# Shaping a nanobody against a DUF3850 domain

A lysine on one of the target's strands offered a binder three things to hold: a positive charge, a long hydrocarbon stem and an accessible backbone. It belonged to a DUF3850 domain-containing protein from Syntrophaceae, and our binder was a nanobody. Every structure and binding effect here came from computation, not from measurement.

The target sequence: MRHELKTDGDVFQAVLDGRKTYELRFDDRDYKIDDELLLREVKYTGEEMRNGKPLVYTGSAILVRVTHILRGPAYGLMEGWVIMSIIRAVKDSQE

The starting nanobody: QVQLVETGGGLVQAGGSLRLSCAASGNISSDAIMGWFRQAPGKQRELVAAIPPGGNAFYADSVKGRFTISRDNTKGSVYLQMNSLKPEDTAVYYCAAFDRDLSDSAFPYWGRGTQVTVSS

Predicted structure:
Amino acid sequence: MRHELKTDGDVFQAVLDGRKTYELRFDDRDYKIDDELLLREVKYTGEEMRNGKPLVYTGSAILVRVTHILRGPAYGLMEGWVIMSIIRAVKDSQE
Amino acid sequence: QVQLVETGGGLVQAGGSLRLSCAASGNISSDAIMGWFRQAPGKQRELVAAIPPGGNAFYADSVKGRFTISRDNTKGSVYLQMNSLKPEDTAVYYCAAFDRDLSDSAFPYWGRGTQVTVSS
């Protein structure tokens, strides 16, 4: 399964640089190991959009694959939330 | 900018019902997950129920079959119907909204909470 997700600029760059190797999300999508995440860069931060800025995609994206899932409740992670280990995948030329 | 206001809490006898409502005082993102959390004295805040836009509701195991979450996306409102209440359900109930698809930099909005007390 491939899921599209929004990633703001600083977070997007960290994934691109290989510095951020995880995703923390509420699991409303029933994420599974080997699922793909298409991380689409957005222009404004989460705080800016929460304060009224519009959703604007920059056009950049990174495809990653889920290799491990830690499911809450555990270690302060709340029930319903997951931490997913990710690795960069080969970009799809049609994406 | 967005404020969430809970109503409908109160004192009820075991086996009774309450309906909680949460109204937003601003525009809630169409991508927001809305939900209810609760915190009993001396315990950590825990998820009760959540409902994504256009998706299936998620419930904590302790409330499945007794509680029902619903939402009105046009008003940014969320509701929690609580049936077959038990003393263990006694807690402050918080409305929350969080961005569905945004990276781990997103933070939920929290309401101020409404007290629910279930007497035996």

Numbering runs sequentially along each chain, without an antibody scheme. That lysine was the target's Lys6, and the binder's CDR3 loop lay against it. Nearby, the target presented aromatic Phe26 and Trp81 on strands, charged Asp28 and Arg29 in a loop, and a helix bearing Gly46, Met49 and Arg50. A script chose the replacements, and each step was compared with the current lead, initially the starting nanobody.

## Phe98Lys/Asp99Ser/Leu102Ile

Our first step, Phe98Lys/Asp99Ser/Leu102Ile, all in CDR3, was predicted to weaken binding. Phe98 had rested against the target's Phe26 and Trp81, and Leu102 against its Lys6, Gly46 and Met49, while Asp99 had no steady partner. The variant could not be placed reliably, but a charge facing two aromatic rings was a plausible liability.

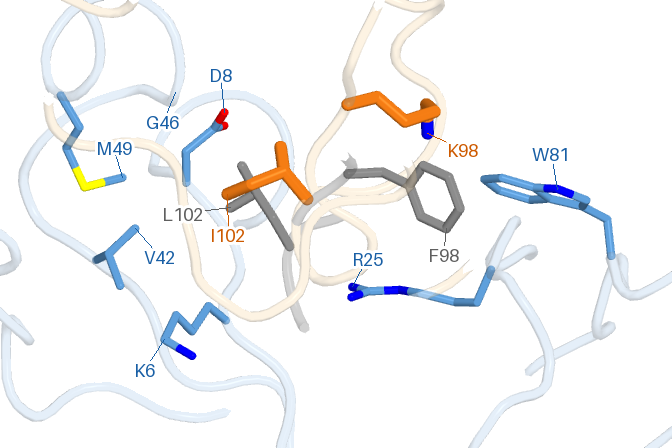
Leu102Ile and Phe98Lys near the target's Lys6, Met49 and Trp81, with old side chains gray, new ones orange and target residues blue. Throughout, dashed lines are the polar contacts of just the one model drawn; a bond that most other predictions lack is treated as absent in the text.

## Phe98Trp/Ser103Arg

Phe98Trp/Ser103Arg was predicted to be harmless, though no real gain. Tryptophan kept both aromatic partners. Arg103 gave up serine's backbone hydrogen bond with the target's Lys6, instead forming salt bridges with its Asp8 and Asp10 and touching its Val11. Gains and losses may have cancelled, and the starting design stayed.

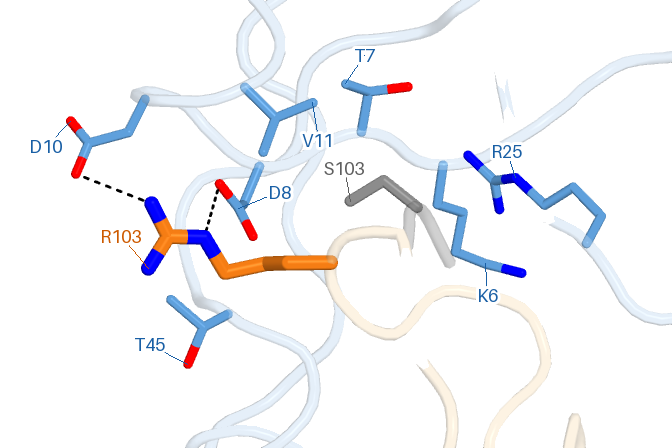
Ser103Arg near the target's Lys6, Asp8, Asp10 and Val11.

## Ala50Tyr/Phe58Gln/Arg100His/Ser103Ile

Ala50Tyr/Phe58Gln/Arg100His/Ser103Ile was predicted to be harmful. In CDR2, Ala50 and Phe58 had flanked the target's Phe26; in CDR3, Arg100 had paired with its Asp28 and Ser103 with its Lys6 backbone. No dependable pose emerged, so crowding from tyrosine, the lost ring and the lost charge all remained suspects.

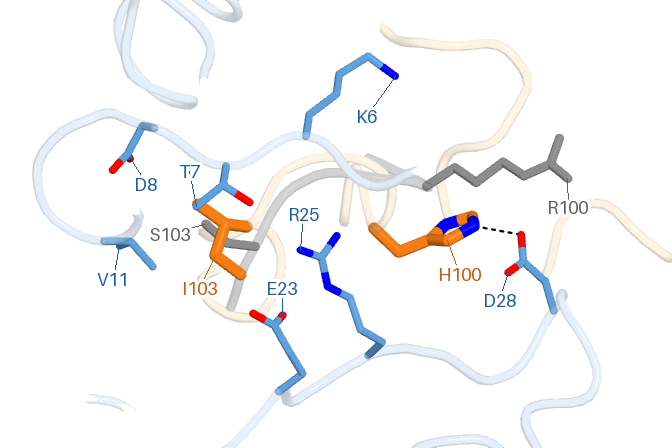
Ser103Ile and Arg100His near the target's Lys6, Val11 and Asp28.

## Asp31Asn/Ile33Val/Phe58Gly/Asp101Tyr

Binding was predicted to weaken with Asp31Asn/Ile33Val/Phe58Gly/Asp101Tyr. Asp31 in CDR1 and Asp101 in CDR3 had both formed salt bridges with the target's Lys6, while Ile33 and Phe58 had covered its Phe26. The new arrangement was uncertain, but removing acids and nonpolar bulk together probably undermined both patches.

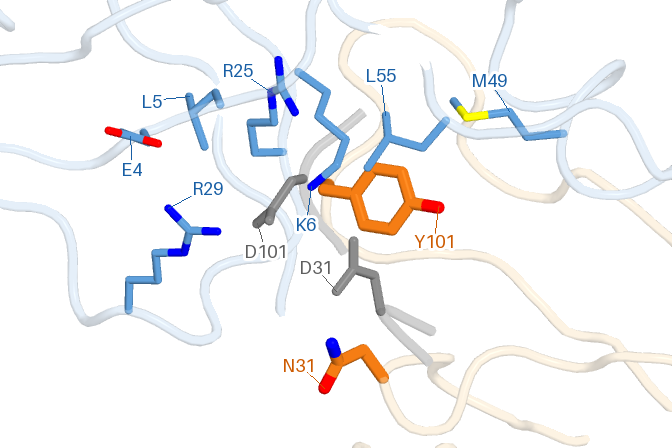
Asp101Tyr and Asp31Asn near the target's Lys6, Arg25 and Arg29.

## Phe98Trp/Phe107Leu/Pro108Phe

Phe98Trp/Phe107Leu/Pro108Phe was predicted to strengthen binding, and became the current lead. Trp98 again met the target's Phe26 and Trp81. Neither old residue at CDR3 positions 107 and 108 had made steady contact, but now Leu107 settled against the target's Gly46, Met49 and Arg50, and Phe108 grazed its Arg50 and Trp81.

The binder's Asp104 also gained hydrogen bonds to the target's Leu24 backbone, despite approaching its like-charged Glu23. Nonpolar cover for the helix was a likely benefit, although no replacement was tested alone.

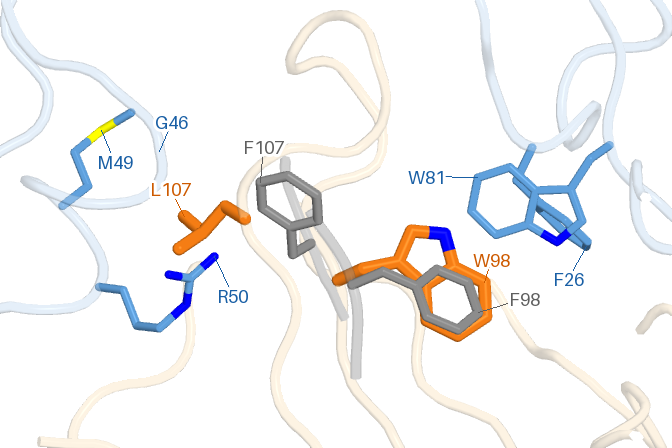
Phe98Trp and Phe107Leu near the target's Phe26, Trp81, Gly46, Met49 and Arg50.

## Pro52Asn/Phe58Leu/Asp101Asn/Tyr109Ile

The next step, Pro52Asn/Phe58Leu/Asp101Asn/Tyr109Ile, was predicted to be harmful. Asn52 in CDR2 added a hydrogen bond to the target's Asp28, and Ile109 in CDR3 still touched its Arg50, but Leu58 only brushed its Phe26. Asn101 kept the backbone bonds and hydrogen-bonded to the target's Arg29, yet lost the salt bridges to Lys6 and Arg29. Lost charge and aromatic cover probably outweighed the gains.

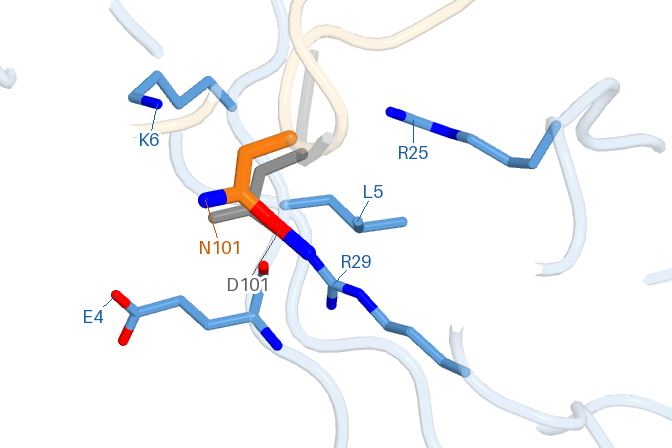
Asp101Asn near the target's Lys6, Arg25 and Arg29.

## Phe58Ala/Arg100His

Phe58Ala/Arg100His was predicted to weaken binding. Phenylalanine had spanned the target's Phe26, Glu79 and Gly80, whereas alanine scarcely reached Phe26. Histidine exchanged the salt bridge with the target's Asp28 for hydrogen bonds to Asp28 and Arg29. That removed a repulsion from Arg29, but apparently did not make up for the losses.

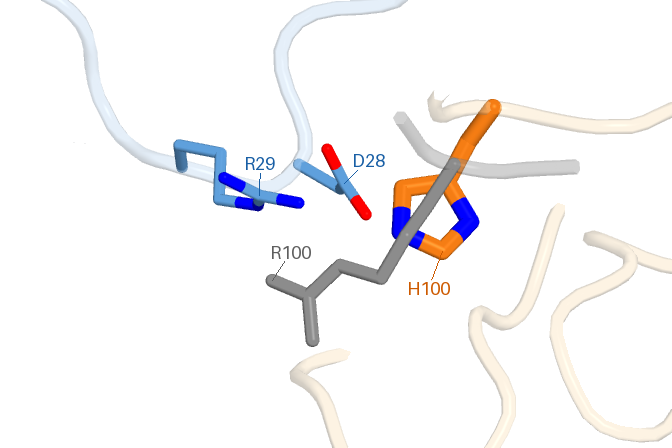
Arg100His beside the target's Asp28 and Arg29.

## Asp101Leu/Tyr109Phe

For Asp101Leu/Tyr109Phe, the prediction was weaker binding. Leucine preserved the backbone bonds to the target's Lys6 and Arg25, but could form no salt bridges with Lys6 and Arg29. Phe109 made only glancing contact with the target's Arg50, and the binder's Asp104 let go of its Leu24. As with asparagine earlier, backbone pairing seemed insufficient without the acid.

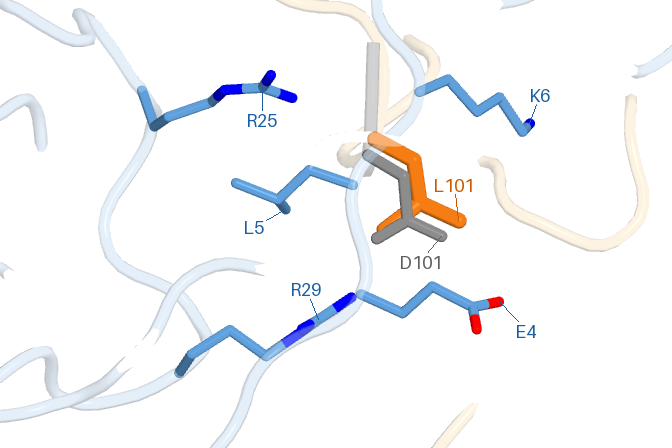
Asp101Leu near the target's Lys6, Arg25 and Arg29.

## Trp98Tyr/Arg100Lys/Leu107Glu/Phe108Gln

Trp98Tyr/Arg100Lys/Leu107Glu/Phe108Gln was predicted to weaken binding sharply, and yielded no trustworthy pose. Tyrosine kept a ring and lysine a positive charge, but glutamate and glutamine brought polar groups where Leu107 had covered the target's helix and Phe108 had skimmed its Trp81. An acid beside the target's Met49 and Glu47 may have been costly, though blame could not be assigned.

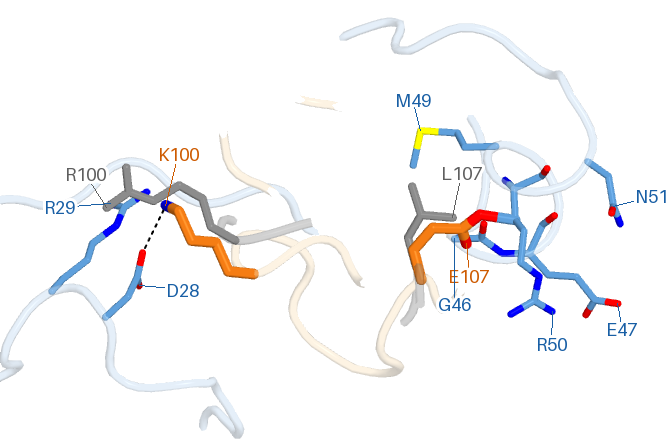
Arg100Lys and Leu107Glu near the target's Asp28, Glu47, Met49 and Arg50.

## Pro52Asn/Gly54Ser/Leu102Trp/Ser103Arg

Pro52Asn/Gly54Ser/Leu102Trp/Ser103Arg was predicted to be helpful, and was carried forward whole. Proline had merely leaned on the target's Asp28; asparagine also hydrogen-bonded to its side chain and backbone. Trp102 kept leucine's contacts with the target's Lys6 and Met49 and extended to Asp8, Val42 and Gly46, suggesting room for a broad ring.

Arg103 again traded the backbone bond for a salt bridge with the target's Asp8 and contact with its Val11. Ser54 in CDR2 found no steady partner. Asn52 and Arg103 had both appeared earlier without an overall gain, so either Trp102 or the combination may have mattered.

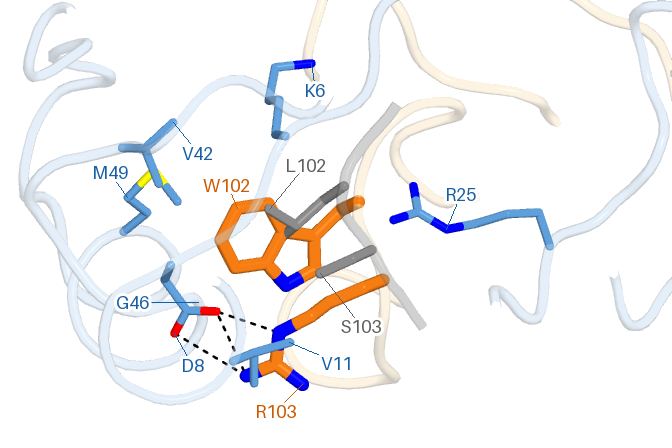
Leu102Trp and Ser103Arg near the target's Lys6, Asp8, Val11, Val42 and Met49.

## Ala32Ile/Asn56Ser

Ala32Ile/Asn56Ser, in CDR1 and CDR2, was predicted to strengthen binding and gave us a new current lead. Neither position held the target steadily, before or after. The binder's Phe58 shifted from the target's Asp28 to its Glu79 and Gly80, hinting at an effect on loop shape, but the contacts did not really explain the gain.

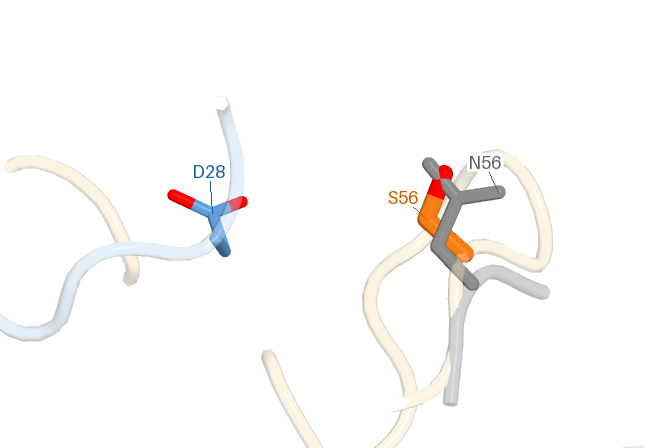
Asn56Ser with the target's Asp28.

## Asn52Asp/Arg100Leu/Ser105Gly

Asn52Asp/Arg100Leu/Ser105Gly was predicted to be very harmful. Asn52 and Arg100 had both gripped the target's Asp28, while Ser105 in CDR3 had only skimmed its Arg50. The variant's position was unresolved, but placing an acid beside Asp28 while removing its positive partner plausibly turned attraction into repulsion.

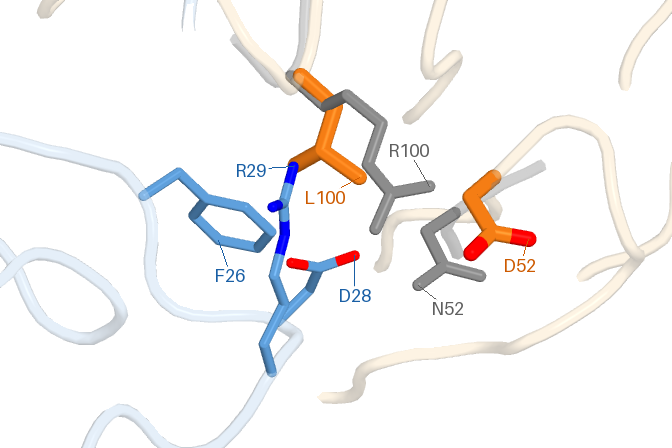
Arg100Leu and Asn52Asp near the target's Phe26, Asp28 and Arg29.

## Ile33Ser/Arg103Asn/Tyr109Leu

A large loss of binding was predicted for Ile33Ser/Arg103Asn/Tyr109Leu. Serine lost isoleucine's contact with the target's Phe26 and hardly reached its Asp28, which also lost a hydrogen bond from the binder's Asn52. Asn103 regained the backbone bond with the target's Lys6 but surrendered the Asp8 salt bridge. Leu109 still met the target's Arg50, pointing suspicion toward the other two replacements.

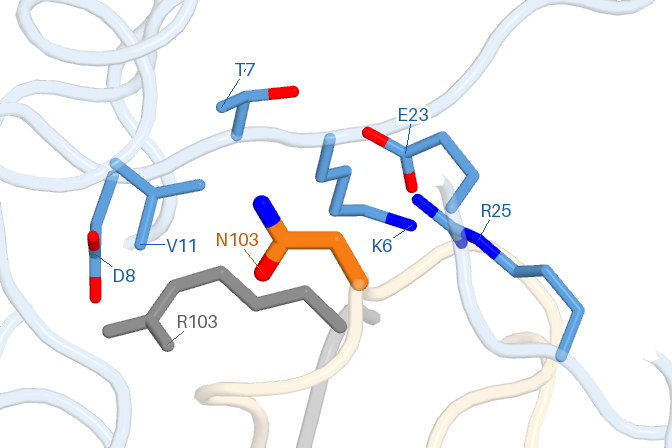
Arg103Asn near the target's Lys6, Thr7, Asp8 and Val11.

## Asp31Asn/Phe58Ile/Arg103Ile/Tyr109Thr

Asp31Asn/Phe58Ile/Arg103Ile/Tyr109Thr was predicted to weaken binding greatly. Asn31 lost the salt bridge to the target's Lys6, and Ile103 left its Asp8 and Val11 for Arg25. Ile58 retained the target's Phe26 but not Glu79 or Gly80. Thr109 hydrogen-bonded to the target's Arg50, apparently poor compensation for the lost charge pairs and looser helix contact.

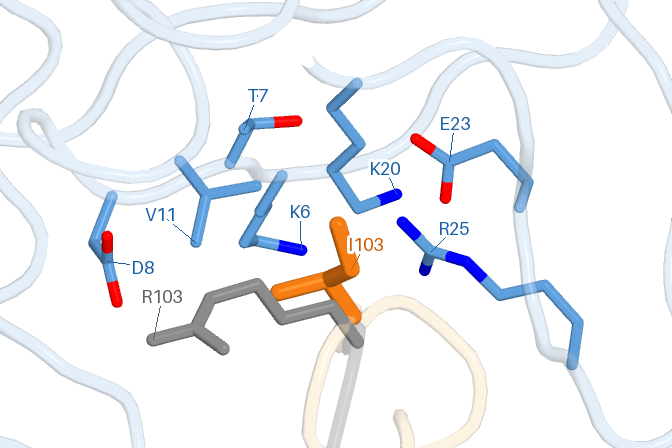
Arg103Ile near the target's Asp8, Val11 and Arg25.

## Pro53Tyr/Ser105Gly

Pro53Tyr/Ser105Gly was predicted to be harmful. Position 53 in CDR2 had no steady partner either way, and position 105 swapped a faint touch on the target's Arg50 for one on its Leu24. Although other contacts formed, the binder's Asn52 loosened against the target's Asp28, Ala106 left its Gly46, and Phe108 lost a backbone bond to its Arg50. Removing proline and adding glycine may have made both loops too flexible.

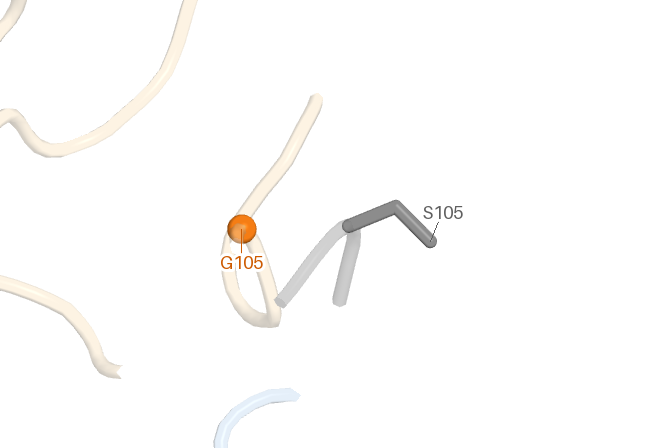
Ser105Gly, with no target residue close enough to be drawn.

## Trp98Ser/Ala106Tyr/Leu107Met

Trp98Ser/Ala106Tyr/Leu107Met was predicted to be severely harmful. Trp98 had covered the target's Phe26 and Trp81, while Ala106 and Leu107 in CDR3 had sat against its helix at Gly46. With no credible pose, we could only infer that serine left the rings uncovered or that tyrosine crowded the helix.

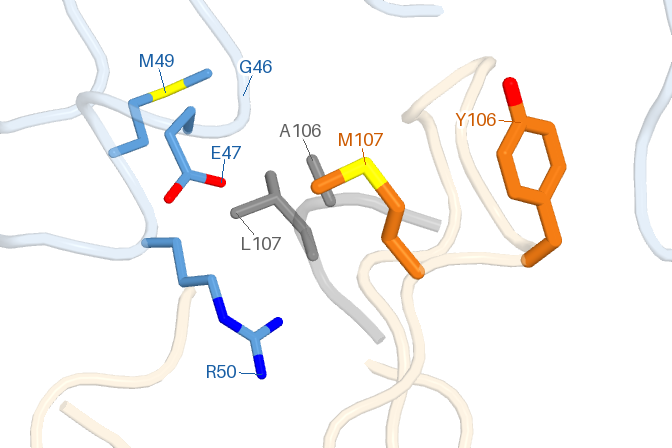
Ala106Tyr and Leu107Met, laid onto the earlier design's pose, near the target's Gly46, Met49 and Arg50.

## Trp98Ile/Arg100Asn

Much weaker binding was predicted for Trp98Ile/Arg100Asn, which also could not be positioned with confidence. Isoleucine was nonpolar but lacked a flat face for the target's Phe26 and Trp81, and asparagine could not reproduce the salt bridge to its Asp28. Either loss could have been responsible.

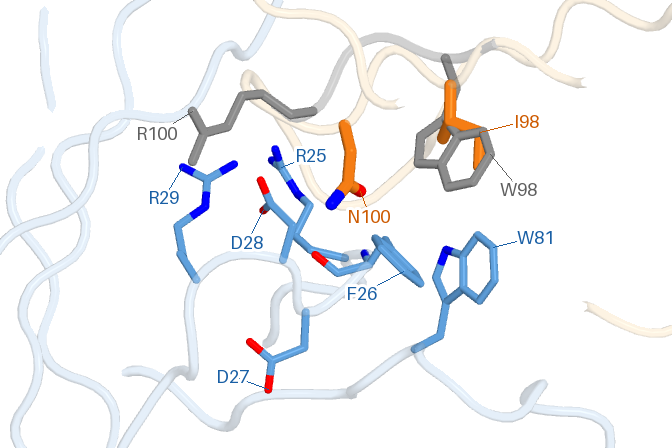
Arg100Asn and Trp98Ile, laid onto the earlier design's pose, near the target's Phe26, Asp28 and Trp81.

## What the predictions favored

The best design overall emerged from the Ala32Ile/Asn56Ser step and also carried Pro52Asn/Gly54Ser/Phe98Trp/Leu102Trp/Ser103Arg/Phe107Leu/Pro108Phe. It was predicted to bind far better than the start, with moderate confidence in the modelled interface.

Its sequence: QVQLVETGGGLVQAGGSLRLSCAASGNISSDIIMGWFRQAPGKQRELVAAINPSGSAFYADSVKGRFTISRDNTKGSVYLQMNSLKPEDTAVYYCAAWDRDWRDSALFYWGRGTQVTVSS

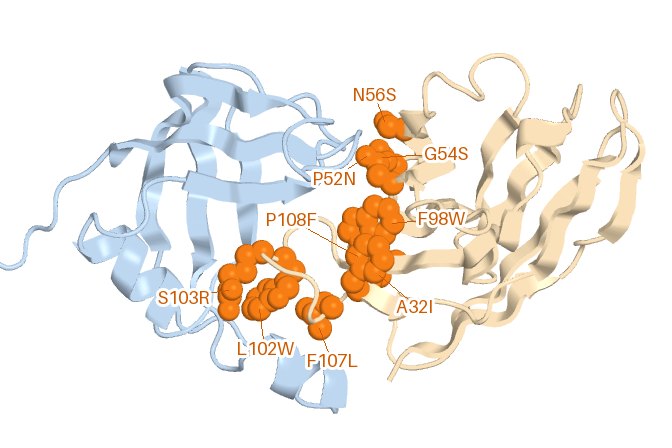
The final complex, with the target pale blue, the binder pale orange and side chains differing from the start as orange spheres.

Because replacements came in groups, these preferences were inferences. Around the target's Lys6, the predictions favored acids at binder positions 31 and 101, with Asp101 also pairing backbones and reaching the target's Arg29. For the target's Phe26 and Trp81, they favored tryptophan or phenylalanine at 98, with Ile33, a small Ala50 and Phe58 completing the cover of Phe26.

The target's Asp28 suited the binder's Arg100 and neutral, hydrogen-bonding Asn52, while its Asp8 suited Arg103, at least alongside Trp102. Its helix was best met by the binder's broad Trp102, small Ala106 and nonpolar Leu107, with Tyr109 against the target's Arg50.

The predictions argued against neutralizing the charge pairs, shrinking the side chains around the target's Phe26, placing acids against its Asp28 or its helix, and loosening the loops that held these contacts in place.